# Substitutions in a minibinder against a WD40-like beta propeller

The target was a WD40-like Beta Propeller Repeat protein from Bacteroidota.

Target sequence: MIAVLLLLITNLVCRAQADFWTSAHAYLGQTPPGDTPKIFAPTLLPDTGIAMDRVAWSADGKEFYYCNALKWFSTGTNKIKYFRYTDHQWKGPFVLTDQFYAPTFSLDDNTLYLQSGRGQVWQSRRKGQGWSKPELYLKKNYGLYDFMPVQSGAFYVGSNGKQGSMQDWSTYDFCKFTMTAKDTTIQSLGAPLNTPGFDGDFFIARDESFIIISAKETKDFECELYISRRKNDGTWTTPESMGPLINNGTAHRWGQYVTPDNKYLFYTQGTSEKDCHIYWVRFHKP

Starting binder sequence: MEGMTEEEKKRYIRREMYRLMFEAWAFHQDILHSDDGGSASSQADMAALTSMLESLSSLIDNLDSFTAAELQFQLDYYRSEFEEIQRRR

All structures and binding outcomes described here were predicted by computation, and none was measured.

1. The first mutant changed the binder's Met21 to His, Leu53 to Tyr and Ser57 to Ala, and the predicted effect was strongly negative. His21, in the first helix, still lay against target Phe73. In the second helix, Tyr53 gained a hydrogen bond to target Thr75, but Ala57, lacking a hydroxyl, lost the serine's bonds to target Lys71 and Glu273. That loss may have mattered, although the three substitutions could not be separated.

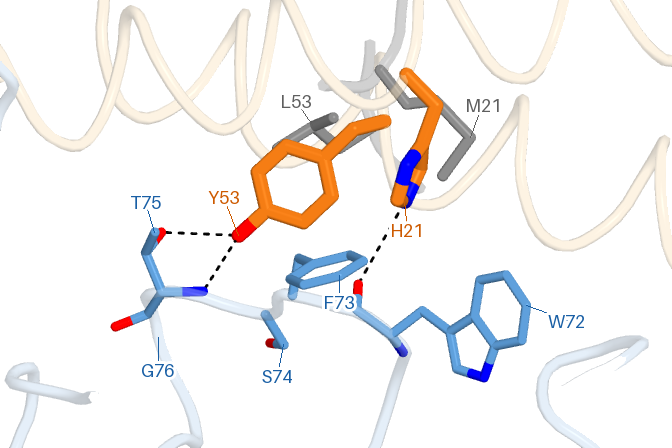
Leu53 to Tyr and Met21 to His near target Phe73, Ser74 and Thr75, with old side chains gray, new ones orange and target residues blue. Dashes in these pictures mark polar contacts in a single prediction; only those that persist from model to model count as bonds in the text.

2. Changing His28 to Val, Leu53 to Phe and Asp61 to Ser was expected to hurt badly. In the parent sequence, His28 rested on target Thr75, Leu53 grazed the same patch, and Asp61 formed a salt bridge with target Lys71. The mutant could not be placed reliably on the target, so there were no new contacts to interpret.

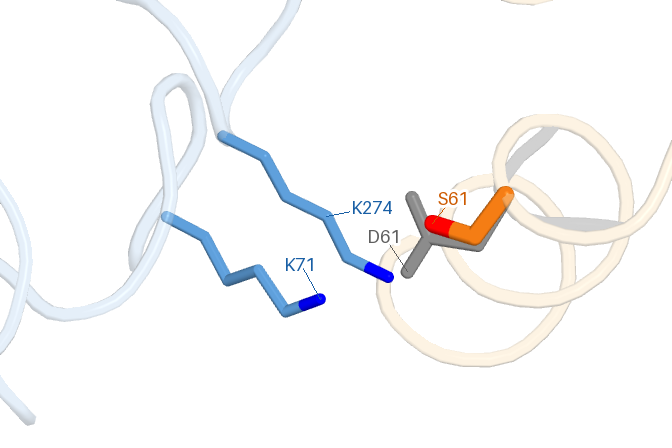
Asp61 to Ser beside target Lys71 and Lys274, with the mutant laid onto the parent's pose.

3. The binder's own Phe73, in its third helix, was changed to Glu, and the predicted effect was positive. Neither side chain made steady contact with the target. Elsewhere, binder Trp25 traded a hydrogen bond to target Tyr101 for packing on target Gly117, but such shifts did not clearly explain the gain. This mutant became the parent sequence.

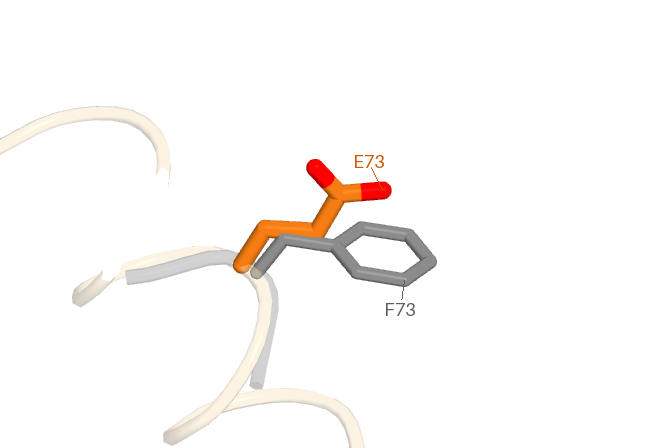
Binder Phe73 to Glu, with no target residue close enough to be drawn.

4. Glu8 to Asp, Tyr18 to Gln and Thr50 to Gln together had a large negative predicted effect. Position 8 stayed clear of the target. Tyr18, in the first helix, had packed against target Trp72 and Phe221, which glutamine only brushed, and Gln50 lost the threonine's hydrogen bond to target Thr75. Removing a ring from an aromatic patch was a plausible cause, though the lost bond could also have contributed.

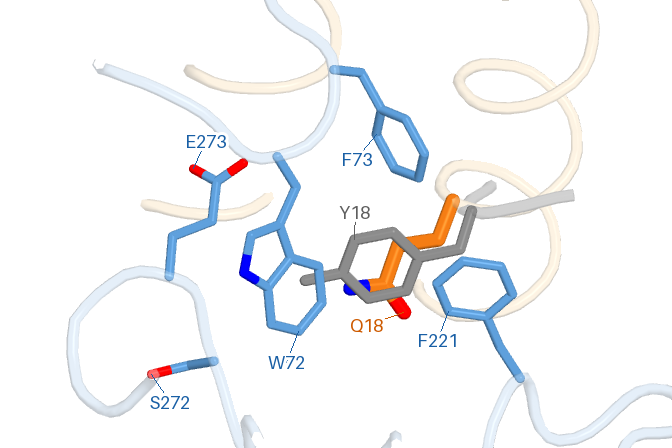
Tyr18 to Gln among target Trp72, Phe73 and Phe221.

5. Phe27 to His, on its own, was predicted to be neutral. Both rings made only glancing contact with target Arg118 and Gln167, suggesting that this first-helix position lay at the margin of the interface. The parent sequence was kept.

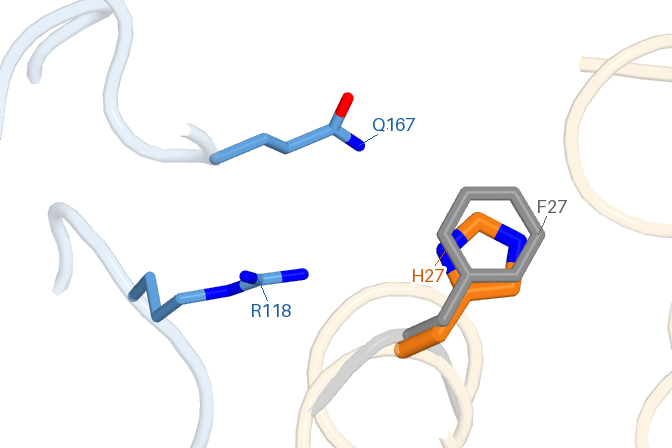
Phe27 to His near target Arg118 and Gln167.

6. A mutant combining Tyr12 to Asp, Tyr18 to Val and Ser57 to Asn was expected to hurt. Position 12 lost only a faint contact with target Lys219. Val18 no longer reached target Trp72 and scarcely met Phe221, while Asn57 exchanged the serine's bonds to target Lys71 and Glu273 for one to the backbone of target Phe73. Positions 18 and 57 were thus both under suspicion again, with neither isolated.

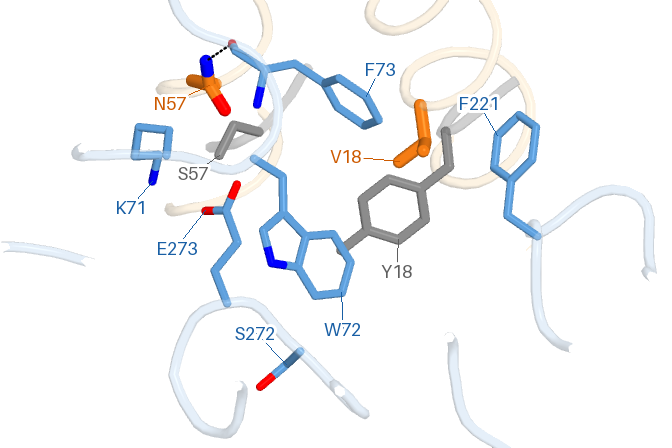
Tyr18 to Val and Ser57 to Asn near target Lys71, Trp72, Phe221 and Glu273.

7. Replacing Arg19 with His left the prediction essentially unchanged. The arginine had reached from the first helix to form a salt bridge with target Glu217, whereas histidine made no lasting contact. That bridge appeared dispensable, perhaps because exposed charges are already well satisfied by water.

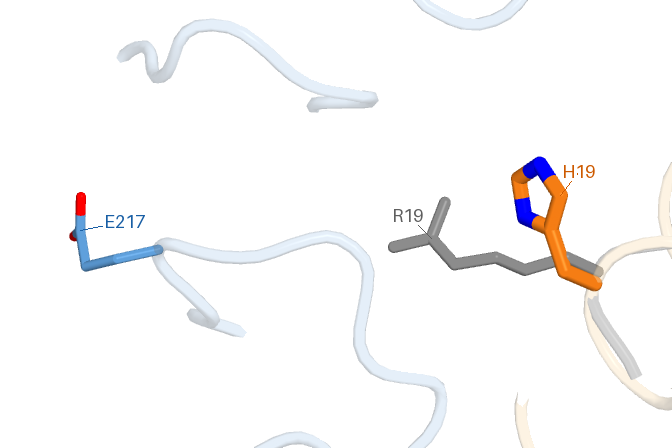
Arg19 to His near target Glu217.

8. The charge reversal Arg15 to Glu also had a neutral predicted effect. Arg15 had bonded to the backbone of target Thr218 and lain along the loop from Lys219 to Phe221. Glutamate gave up those contacts and bonded to target His252 instead, which may have compensated. The substitution was not carried forward.

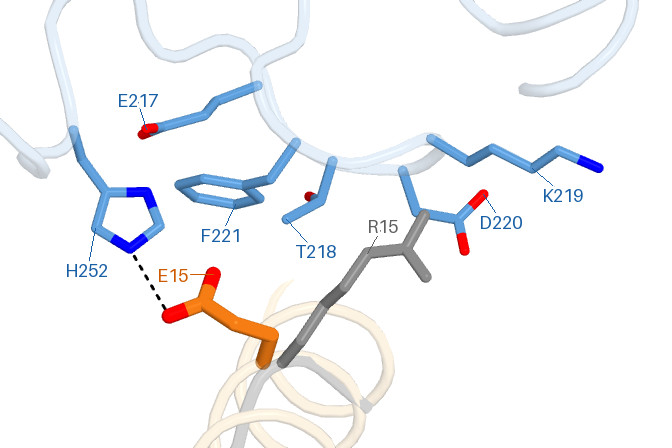
Arg15 to Glu beside target Thr218, Asp220, Phe221 and His252.

9. For Gln29 to Ile, Leu32 to Gln and Leu53 to Val, the predicted effect was negative. Gln32 gained a hydrogen bond to target Gln99, and Val53 settled against target Phe73. Ile29 still touched target Ser116 but could not hydrogen-bond to it, and lost contact with target Gly117. A polar side chain may suit position 29 better, but this triple mutant could not establish that.

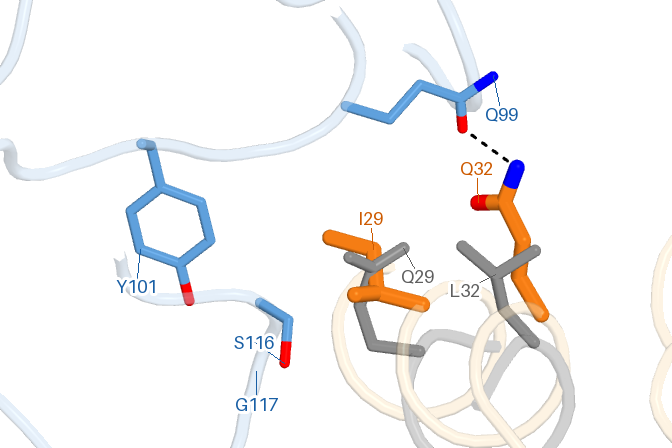
Gln29 to Ile and Leu32 to Gln near target Gln99, Ser116 and Gly117.

10. Met21 to Trp, Glu23 to Met and Ser57 to Tyr were together expected to hurt considerably. Trp21 touched target Trp72 as well as Phe73, while Met23 largely lost the glutamate's contact with target Trp169. Tyr57 bonded to the backbone of target Trp72 and leaned on Lys71 and Glu273 without the serine's hydrogen bonds to them. The added bulk may have fitted poorly, or those bonds may again have been missed.

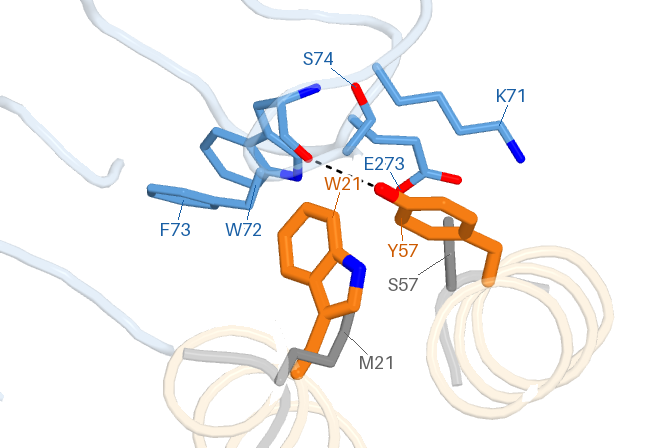
Ser57 to Tyr and Met21 to Trp around target Lys71, Trp72, Phe73 and Glu273.

11. Phe27 to Ile was expected neither to help nor to hurt. Isoleucine lost the faint contact with target Gln167 and only skimmed Arg118, so a ring seemed unnecessary here.

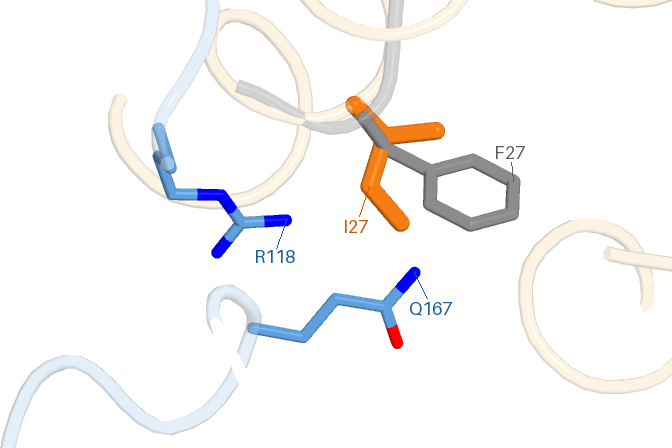
Phe27 to Ile near target Arg118 and Gln167.

12. With Arg15 changed to Phe, the predicted effect was again negligible. The ring lost the backbone hydrogen bond to target Thr218 but spread across target Glu217, Thr218, Lys219 and Phe221. This loop had now accommodated positive, negative and aromatic side chains, apparently through different contacts.

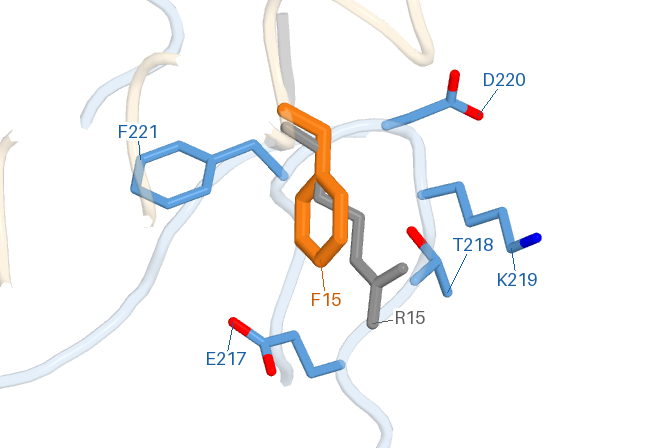
Arg15 to Phe against the target loop from Glu217 to Phe221.

13. Arg11 to Gly, Glu23 to Asp and Glu54 to Gln made no appreciable predicted difference. Gly11 gave up a salt bridge to target Asp220, the shorter Asp23 hydrogen-bonded to target Trp169 instead of packing on it, and position 54 made no steady contact. A new salt bridge from binder Arg15 to target Glu222 may have offset the loss. The parent sequence stayed as it was.

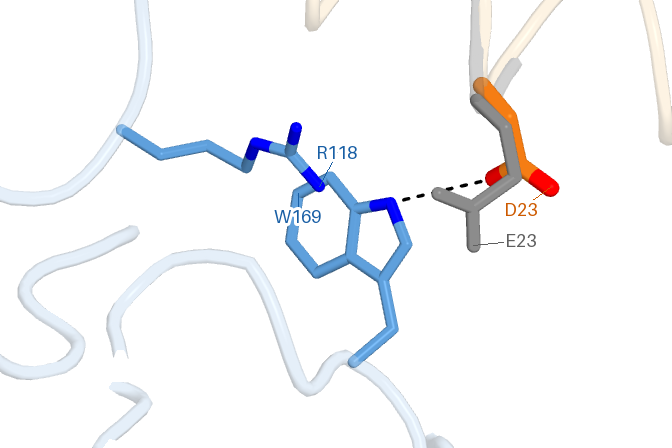
Glu23 to Asp near target Arg118 and Trp169.

14. Phe22 to Ala, Trp25 to Phe and Asp61 to Glu were together expected to help. In the middle of the first helix, Ala22 kept contact with target Phe73 but gave up Trp169 and Phe198. Phe25 lost the tryptophan's backbone bond to target Ser74 and its contacts with Tyr101 and Gly117, lying instead along target Phe73, Ser74 and Thr75. In the second helix, Asp61 had sat close to the like charge of target Glu273, whereas the longer Glu61 formed a salt bridge with target Lys274. Better charge pairing or a closer fit of the smaller residues could have been responsible. All three were carried into the new parent sequence.

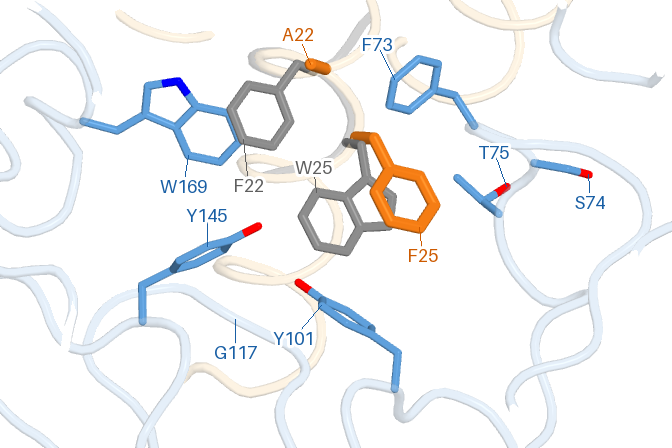
Trp25 to Phe and Phe22 to Ala near target Phe73, Ser74, Thr75, Tyr101 and Trp169.

15. The predicted effect of Arg15 to His, Arg19 to Glu and Leu32 to Lys was severely negative. In the parent sequence, both arginines lay on target Phe221, and Leu32 on target Gln99. No dependable binding arrangement emerged for the mutant, leaving the cause uncertain. Each arginine had been replaceable alone in the previous parent, but removing both and adding an acid may have been too much beside the target's acidic Glu217 and Asp220.

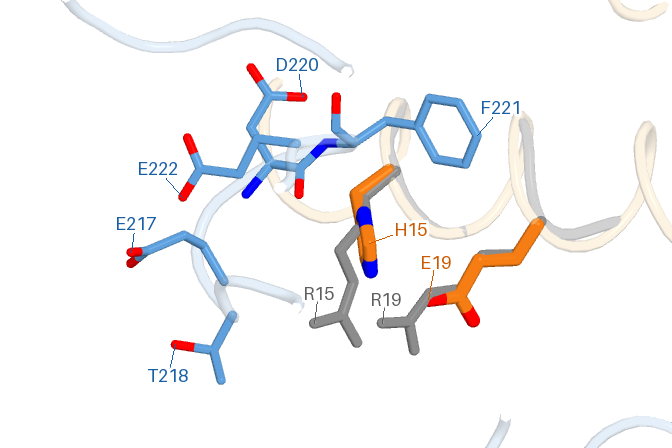
Arg15 to His and Arg19 to Glu near target Glu217, Asp220 and Phe221, with the mutant laid onto the parent's pose.

16. Phe27 to Val proved neutral in the predictions. Phenylalanine had packed on target Gln167 in this parent, while valine merely grazed target Arg118. As with histidine and isoleucine, little seemed to depend on this side chain.

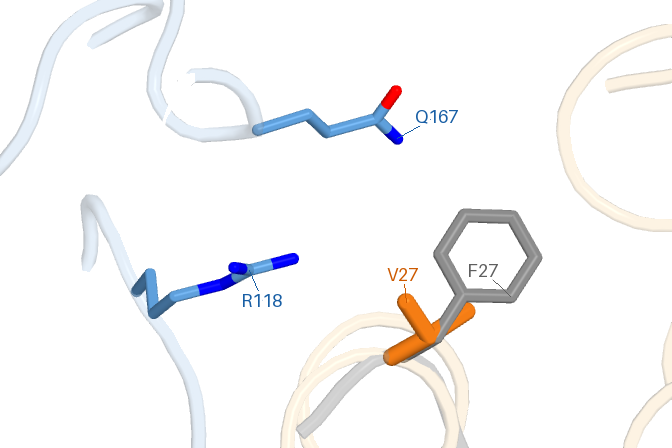
Phe27 to Val near target Arg118 and Gln167.

17. Tyr12 to Phe, Ala26 to Met and Leu32 to Ile produced no clear predicted change. Phe12 packed on target Lys219, and Ile32 kept the contact with target Gln99. Met26 reached target Gly117 and Tyr145 in addition to Arg118 and Trp169, but binder His33 lost its hold on target Ser116, possibly cancelling any benefit. The parent sequence was retained.

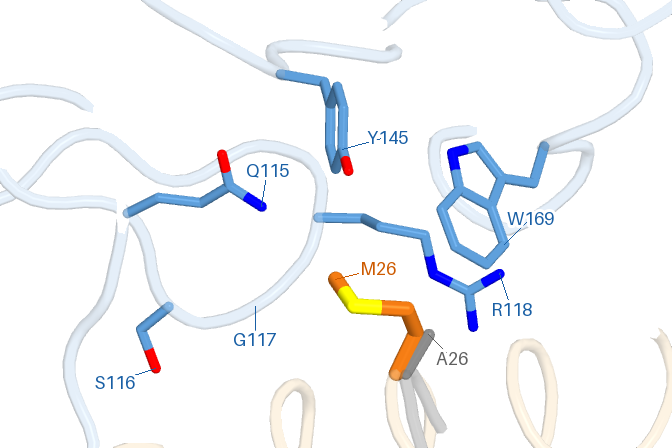
Ala26 to Met among target Gly117, Arg118, Tyr145 and Trp169.

The best design overall was mutant 14, which differed from the start by Phe22 to Ala, Trp25 to Phe, Asp61 to Glu and Phe73 to Glu. Its interface was predicted with confidence.

Final binder sequence: MEGMTEEEKKRYIRREMYRLMAEAFAFHQDILHSDDGGSASSQADMAALTSMLESLSSLIENLDSFTAAELQEQLDYYRSEFEEIQRRR

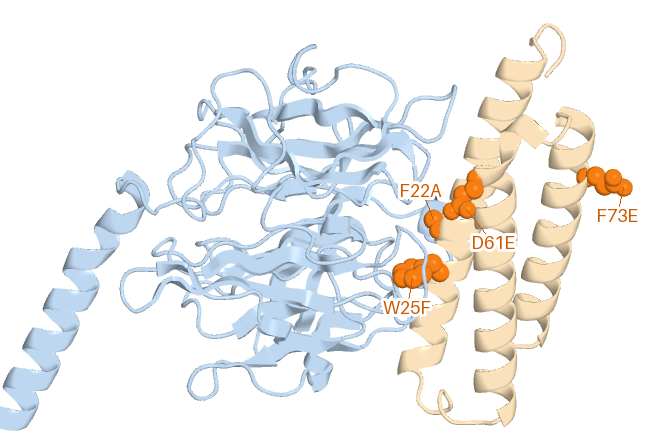
The final complex, with the target pale blue, the binder pale orange and the side chains that differ from the start as orange spheres.

For this target, the predictions favored a first helix that covered target Trp72, Phe73 and Phe221 with an aromatic Tyr18, a flexible nonpolar Met21, a small Ala22 and an aromatic Phe25. Further along, the favored design was polar: binder Gln29 and His33 bonded to target Ser116, and Asp30 paired with target Arg118, although positions 30 and 33 were never varied. The second helix supplied small hydroxyl side chains, Thr50 for target Thr75 and Ser57 for target Lys71 and Glu273, along with an acidic Glu61 for target Lys274. Binder positions 15, 19 and 27 tolerated the single substitutions tried, and glutamate was preferred to phenylalanine at binder position 73, away from the interface.

The predictions argued against replacing Tyr18 with a nonaromatic residue, altering Met21, Leu53 or Ser57, or removing Arg15 and Arg19 together. Each of those cautions rested on mutants with several substitutions. Extra bulk and extra contacts did not by themselves improve predicted binding.